# Tuning a nanobody against a Rieske-like domain

The target is a Rieske-like [2Fe-2S] domain-containing protein from Micrococcales, possibly a single domain of it. The site combines strands, a short helical stretch and neighbouring loops.

Target sequence: MTWTAVCRLEELQPERGVAALVGEAQVALFRLLDGTVLGIDHTDPFSGANVMARGIVGTKVVEGEEVPVVTSPMYKQVFDLRTGVCLTDGATMPDRGSLRPRPEEEGRHMDSGNETVTLKTWLVRVNGEAVEVKDART

Starting nanobody: QVQLQESGGGLVQAGGSLRLSCAASGSTFGIKSMGWYRQAPGKQRELVAVISSRGTTYADSVKGRFTISRDNAKNTVYLQMDSLRPEDTAVYYCNALQKTDLIRLYWGQGTQVTVSS

Predicted starting complex, target first:
Amino acid sequence: MTWTAVCRLEELQPERGVAALVGEAQVALFRLLDGTVLGIDHTDPFSGANVMARGIVGTKVVEGEEVPVVTSPMYKQVFDLRTGVCLTDGATMPDRGSLRPRPEEEGRHMDSGNETVTLKTWLVRVNGEAVEVKDART
Amino acid sequence: QVQLQESGGGLVQAGGSLRLSCAASGSTFGIKSMGWYRQAPGKQRELVAVISSRGTTYADSVKGRFTISRDNAKNTVYLQMDSLRPEDTAVYYCNALQKTDLIRLYWGQGTQVTVSS
């Protein structure tokens, strides 16, 4: 797999996301205060809406470490920006979990497994003024 | 969809000049910036110059020799290349960034520039 240019660095403001097209996929890109650029799928896995770039960036302490997170504007789930793991499914919460079916996709999330909802992450690098991404699974 | 049509490449002796042109057509609403990248054999594609409403940016290797400009009425970007050197030999690609609700990058097919010593 090769690196694909998807936007210019000047389009990324600190702590604000942009959505960019990569082939047929939509990627939400975030520039952190320290200059790090991270990428996740733009599609919210709970609602199916293409909204993650509009999420609110912050930090959360997980197992004693501060991790960068984004909060979805739809159902307010919080995702680890580096791993895509949903952090709001509450390790101490009731056994319903954080998954919520959408009306047209009811039953899709009804399996009784202990599946964790995870956003796809992308490898990201800055090459000159270009922001480039690569599918992490290759 | 945006289509980019490049022209102006060719063979030139060191010290000479060329002017590249790139016209954008199709659904051009939302184009925020246009520019030029180049790729020499065996090397990665590199930025040469970009122009937007915020100004221009040049690679260090071409500053003072290359000038990017834009004719908004024609949706066309130009690259004036002066004092050409053999190391400027590459395929030059036009690039456009379109920003609506979603950023899209478009690339031309490339035009060959060859600078002989």
């Amino acid at each position: 797999m090769t690196w694909t240019a998807v936007c210019r660095l000047e389009e990324l403001q600190p702590e604000r996301g942009v959505a960019a097209l990569v082939g047929e996929a939509q990627v939400a890109l975030f520039r952190l205060l320290d200059g790090t650029v991270l990428g996740i799928d733009h599609t919210d896995p709970f609602s199916g809406a293409n909204v993650m770039a509009r999420g609110i960036v912050g930090t959360k302490v997980v197992e004693g470490e501060e991790v960068p997170v984004v909060t979805s504007p739809m159902y307010k789930q919080v995702f680890d920006l580096r791993t895509g793991v949903c952090l709001t499914d509450g390790a101490t919460m009731p056994d319903r979990g954080s998954l919520r079916p959408r009306p047209e996709e009811e039953g899709r999330h009804m399996d009784s497994g202990n599946e964790t909802v995870t956003l796809k992450t992308w490898l990201v690098r800055v090459n000159g003024e270009a922001v480039e991404v690569k599918d992490a699974r290759t | 969809q945006v289509q980019l049509q490049e022209s102006g490449g060719g063979l030139v002796q060191a010290g000479g000049s060329l002017r590249l042109s790139c016209a954008a057509s199709g659904s051009t609403f939302g184009i925020k910036s246009m520019g030029w990248y180049r790729q020499a054999p065996g090397k990665q594609r590199e930025l040469v110059a970009v122009i937007s409403s915020r100004g221009t940016t040049y690679a260090d290797s071409v500053k003072g020799r290359f000038t990017i400009s834009r004719d908004n009425a024609k949706n066309t970007v130009y690259l004036q290349m002066d004092s050409l050197r053999p190391e400027d030999t590459a395929v030059y690609y036009c690039n456009a960034l379109q920003k609506t609700d979603l950023i899209r990058l478009y690339w031309g097919q490339g035009t060959q520039v060859t600078v002989s010593s």

All structures and binding outcomes here are computed, with none measured experimentally. Numbering runs sequentially along each chain rather than following an antibody scheme. Target residues are labelled as such, and all others are the binder's. Each variant is compared with the parent sequence, the best design up to that point.

## The charged patch and CDR3

The first variant is Lys32→Tyr + Ser33→Arg + Ser52→Tyr. Lys32 has no steady contact, Ser33 hydrogen-bonds to target Arg8, and Ser52 grazes target Glu10. This binder is predicted to be a far weaker hit than the parent, with no reliable pose. Placing an arginine beside target Arg8 may cause repulsion, though either tyrosine could contribute.

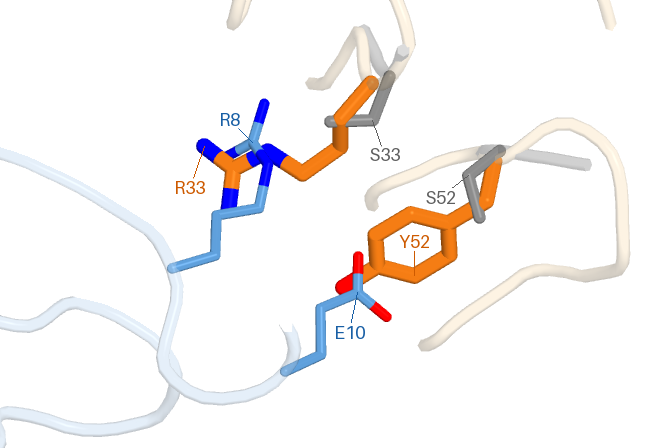
Ser33→Arg and Ser52→Tyr overlaid on the parent pose near target Arg8 and Glu10, with old side chains gray, new ones orange and target residues blue. The close-ups each come from a single predicted structure, whose polar contacts are dashed; the discussion ignores those that don't recur across predictions.

Leu97→Val shortens a CDR3 side chain lying against target Cys7, Arg8 and Glu11. The predicted outcome is a large loss of affinity, and the docking becomes uncertain. Valine, branching close to the backbone, may neither reach these residues nor offer hydrogen bonds in exchange.

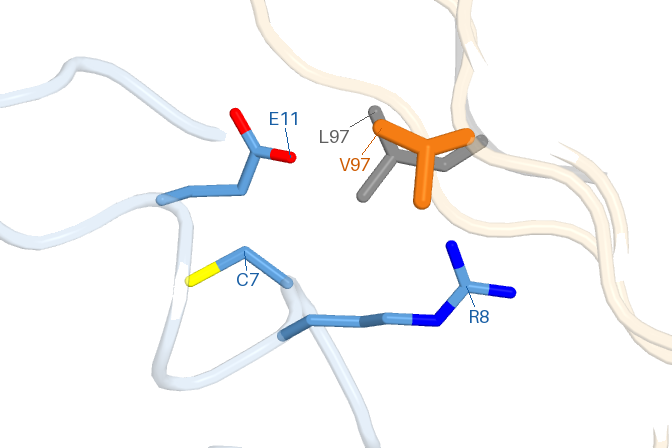
Leu97→Val beside target Cys7, Arg8 and Glu11.

Lys32→Tyr + Leu102→Ala + Leu105→Gln pairs the change at 32 with two in CDR3. Leu102 covers target Ala19, Ala20 and Gln26, while Leu105 covers target Ala5, Val6 and Cys7. Computed binding is much weaker, without a dependable pose. Losing two hydrophobic side chains plausibly strips away too much packing.

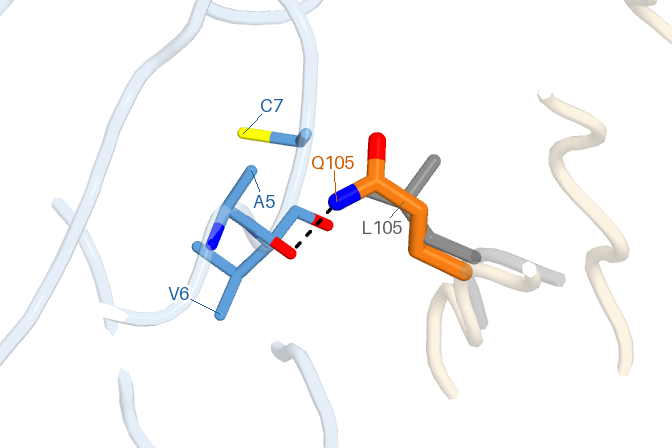
Leu105→Gln beside target Ala5, Val6 and Cys7.

Lys32→His + Lys99→Tyr replaces two lysines, of which Lys99 forms a salt bridge with target Glu11. This variant is expected to bind far less strongly, and no clear placement emerges. Tyrosine cannot keep that charge pair, a likely but unisolated cause.

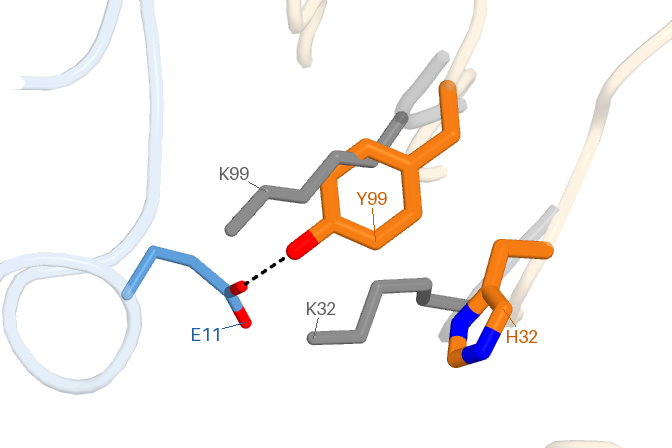
Lys99→Tyr and Lys32→His near target Glu11.

Ser33→Thr + Asn95→Phe + Leu102→Gln alters two hydrogen-bond partners of target Arg8 and the leucine over target Ala19 and Ala20. Modelled binding is sharply reduced, leaving the pose unresolved. Phenylalanine cannot replace asparagine's hydrogen bond, and glutamine may suit the alanines poorly.

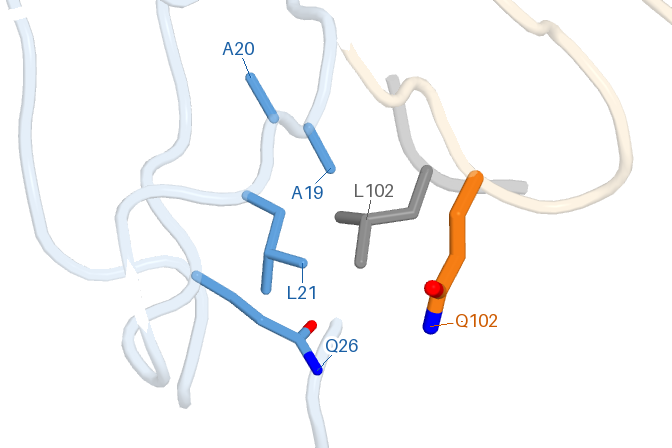
Leu102→Gln overlaid on the parent pose near target Ala19, Ala20, Leu21 and Gln26.

Ser33→Glu + Val50→Ile + Leu97→Asn changes three neighbours of target Arg8: Ser33 hydrogen-bonds to it, and the other two rest against it. The predicted effect on affinity is strongly detrimental, with no trustworthy complex. Larger side chains at 33 and 50 might crowd the arginine, but the three changes cannot be separated here.

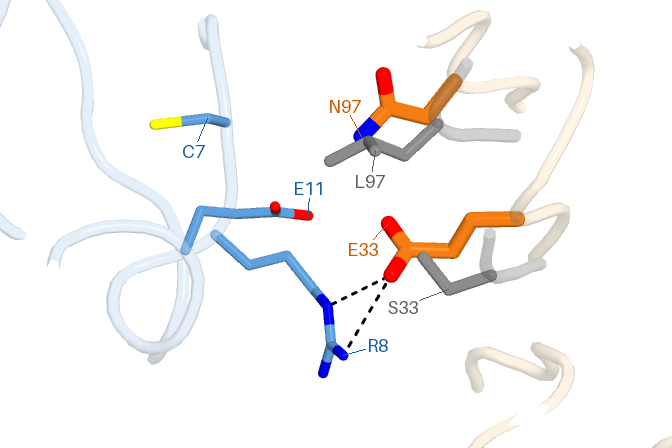
Ser33→Glu and Leu97→Asn around target Cys7, Arg8 and Glu11.

## The strand surface under CDR3

Lys32→Tyr + Leu102→Tyr puts rings at a non-contacting position and at the leucine covering target Ala19, Ala20 and Gln26. The result is a much weaker predicted hit with no settled pose. Tyrosine may be too bulky at 102, although Tyr32, shared with two earlier variants, could equally be responsible.

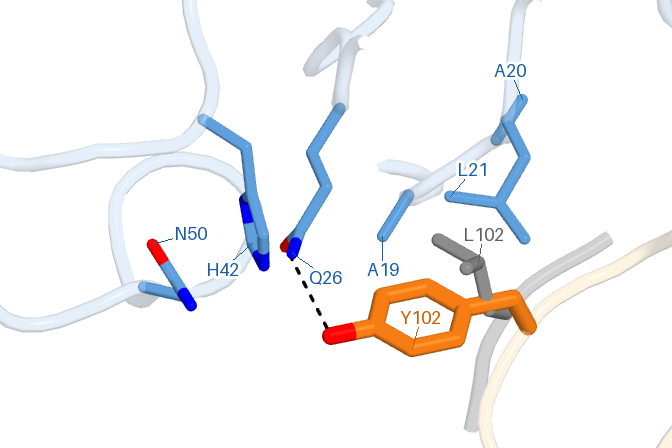
Leu102→Tyr near target Ala19, Ala20, Leu21 and Gln26.

In Asp101→Glu + Ile103→Leu + Leu105→Val, Asp101 only brushes target Ala19, and Leu105 lies on target residues 5–7. Ile103 nestles against target Cys7, Glu11, Val18 and Ala20, while its backbone hydrogen-bonds to the backbone of target Ala19 and Leu21. The prediction is a steep loss of affinity and an uncertain pose. These changes are all conservative, so side-chain shape may matter as much as chemical class.

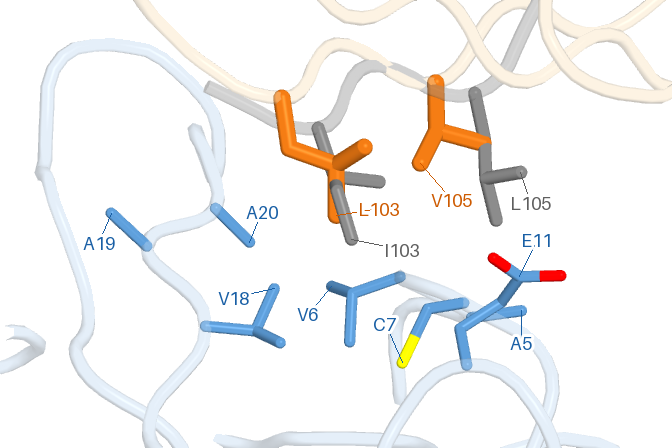
Ile103→Leu and Leu105→Val near target Ala5, Val6, Cys7, Val18 and Ala20.

## Around target Arg8 and Glu10

Lys32→Asn + Val50→Gln + Asn95→Glu changes the free lysine and two contacts with target Arg8, Val50's packing and Asn95's hydrogen bond. Computed binding is far weaker. Glu95 forms a salt bridge with that arginine, Gln50 still leans on it, and Asn32 skims target Glu11. However, Leu47 loses target Glu129 and Leu97 loses target Cys7, suggesting that the longer side chains displace the binder.

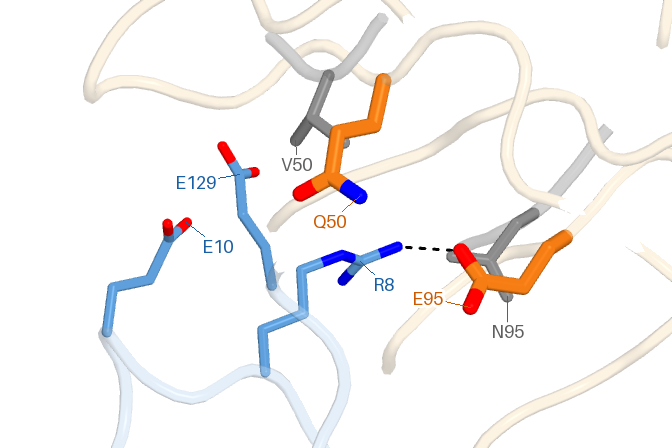
Val50→Gln and Asn95→Glu near target Arg8, Glu10 and Glu129.

Arg54→Lys + Leu97→Trp replaces an arginine just touching target Glu10 and the leucine against target Cys7, Arg8 and Glu11. The variant is predicted to bind less strongly. Lys54 now rests on target Glu10, and Trp97 spreads over target residues 5–8. Ser33 and Val50 lose target Arg8, and Leu47 loses target Glu129, so the large ring may wedge the partners apart.

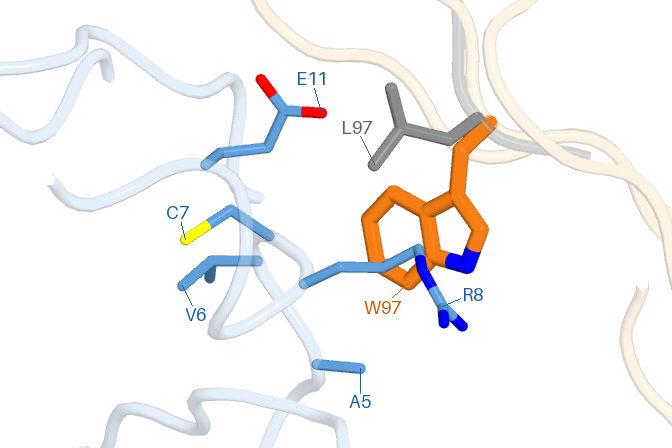
Leu97→Trp beside target Ala5, Val6, Cys7, Arg8 and Glu11.

## CDR3 along the target strands

Ile103→Arg replaces the isoleucine seated among target Cys7, Glu11, Val18 and Ala20. Modelled binding drops greatly, and no credible pose remains. A long, charged side chain probably fits this mostly nonpolar spot badly and may disturb the backbone pairing.

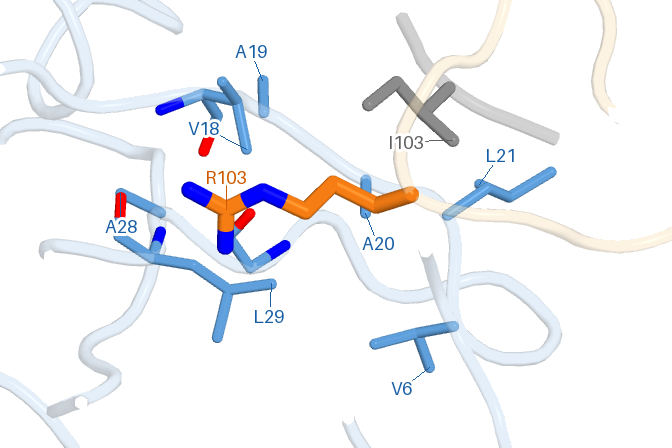
Ile103→Arg overlaid on the parent pose near target Val6, Val18, Ala19, Ala20 and Leu21.

Ala96→Glu + Arg104→Trp changes an alanine in marginal contact with target Arg8 and an arginine lying on target Leu21. The expected effect on affinity is severely detrimental, with the placement in doubt. The original contacts do not explain why.

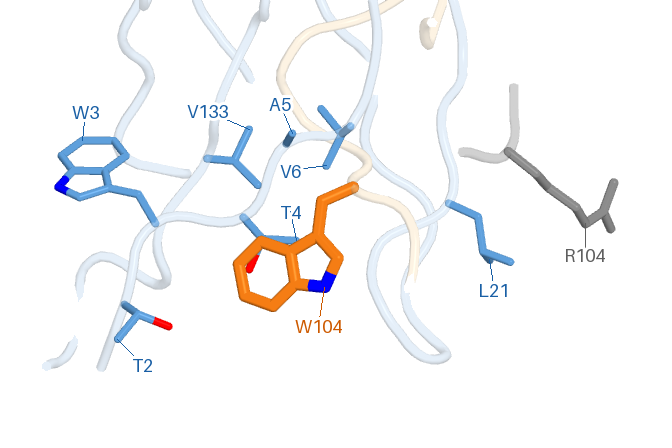
Arg104→Trp overlaid on the parent pose near target Thr4, Ala5, Val6 and Leu21.

Asn95→Asp + Asp101→Pro + Leu105→Phe alters a hydrogen bond to target Arg8, a glancing contact with target Ala19, and the packing on target residues 5–7. This binder is a stronger predicted hit and becomes the parent. Asp95 makes a salt bridge with target Arg8, Pro101 still only grazes target Ala19, and Phe105 covers target Ala5, Val6 and Arg8. The ring may pack better and proline may stiffen the loop, but no change earns the credit alone.

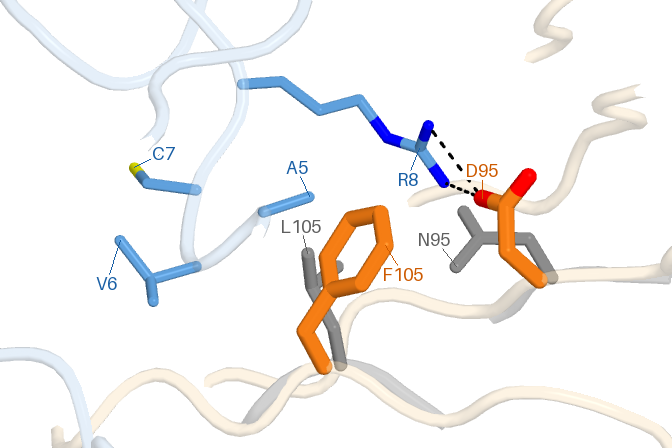
Leu105→Phe and Asn95→Asp near target Ala5, Val6, Cys7 and Arg8.

## The Arg8–Glu11 patch and its neighbours

Lys32→Ser + Asp95→Asn removes a lysine now brushing target Glu11 and the salt bridge to target Arg8. The predicted outcome is a gain of affinity, and both changes carry forward. Ser32 has no steady contact, while Asn95 and now framework Tyr37 hydrogen-bond to target Arg8. The salt bridge therefore seems dispensable, with neutral partners serving the arginine well.

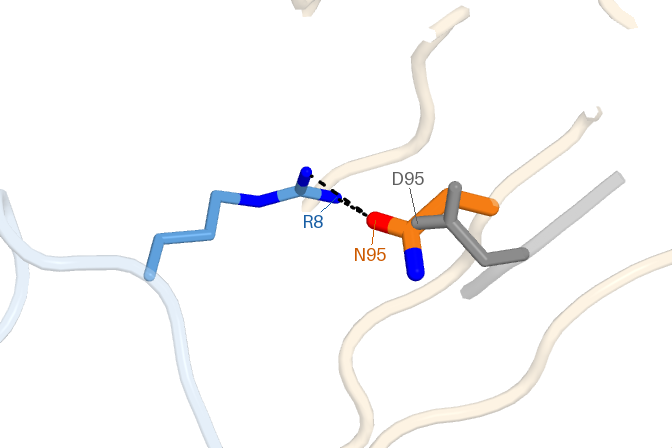
Asp95→Asn beside target Arg8.

Ile103→Glu puts an acid in place of the isoleucine against target Cys7, Glu11, Val18 and Ala20. Computed binding is much weaker, with no convincing pose. Since arginine also fared badly here, burying either charge is probably costly, and target Glu11 may add repulsion.

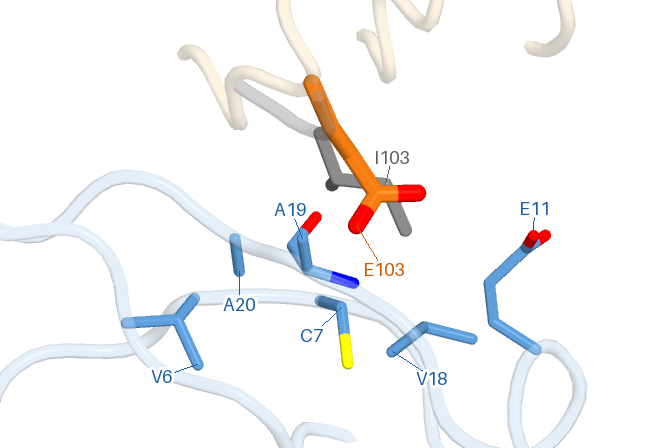
Ile103→Glu overlaid on the parent pose near target Cys7, Glu11, Val18 and Ala20.

Leu97→Asn, now on its own, replaces the leucine against target Cys7, Arg8 and Glu11. The variant is expected to bind more strongly and becomes the parent. Asn97 still rests on target Arg8 and hydrogen-bonds to its backbone and to target Glu11. Elsewhere, Ser32 gains a hydrogen bond to target Glu11, Tyr37 gains one to the backbone of target Gly128, and Leu47 meets that glycine. The amide apparently satisfies polar groups that leucine merely covered, so its earlier poor showing likely reflects the accompanying changes or the older parent.

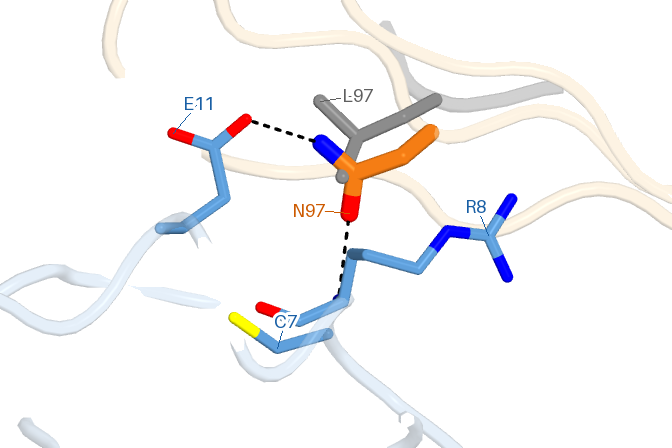
Leu97→Asn beside target Cys7, Arg8 and Glu11.

Met34→Arg + Asn97→Leu + Phe105→His changes a methionine skimming target Arg8, the hydrogen-bonding asparagine, and the ring over target residues 5–8 and Ala130. Modelled binding is greatly reduced, without a reliable pose. Losing Asn97's bonds presumably hurts, and extra positive charge or a more polar ring may add to the cost.

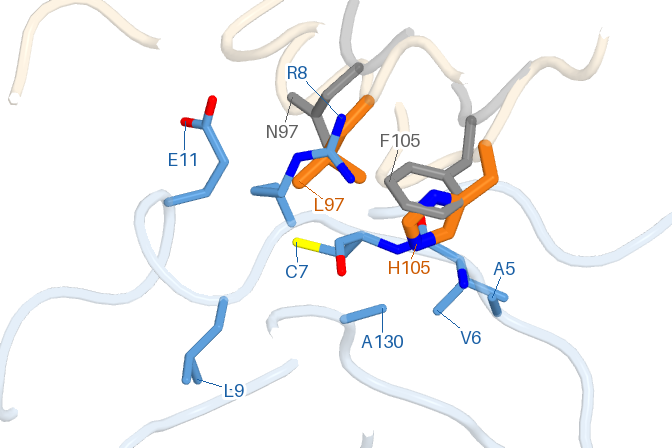
Phe105→His and Asn97→Leu overlaid on the parent pose near target Ala5, Val6, Cys7, Arg8, Glu11 and Ala130.

## What the target wants

The best design carries Lys32→Ser + Leu97→Asn + Asp101→Pro + Leu105→Phe. It has a confidently modelled interface and is predicted to bind far better than the start.

Final nanobody: QVQLQESGGGLVQAGGSLRLSCAASGSTFGISSMGWYRQAPGKQRELVAVISSRGTTYADSVKGRFTISRDNAKNTVYLQMDSLRPEDTAVYYCNANQKTPLIRFYWGQGTQVTVSS

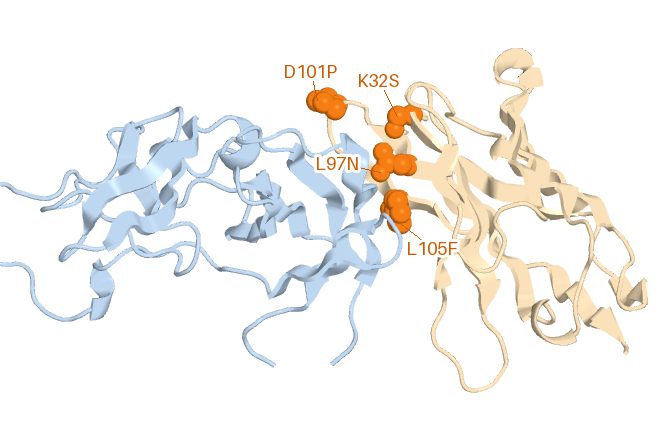
The final complex, with the target pale blue, the binder pale orange and side chains differing from the start as orange spheres.

The predictions favor neutral hydrogen-bonding partners around target Arg8 (Ser33, Tyr37, Asn95 and Asn97), with Val50 packed alongside. Target Glu11 takes hydrogen bonds from Ser32 and Asn97 and a salt bridge from Lys99. At the edges, Ser52 and Arg54 hydrogen-bond to target Glu10, while Leu47 and Thr57 rest on target Glu129.

Along the strands, they favor well-fitted hydrophobic side chains: Leu102, Phe105 and especially Ile103, whose backbone pairs with the target's. Avoid charge at 103 and valine at 97. More tentatively, since these changes came in groups, avoid bulk around target Arg8, polar replacements at 102 or 105, and losing Lys99.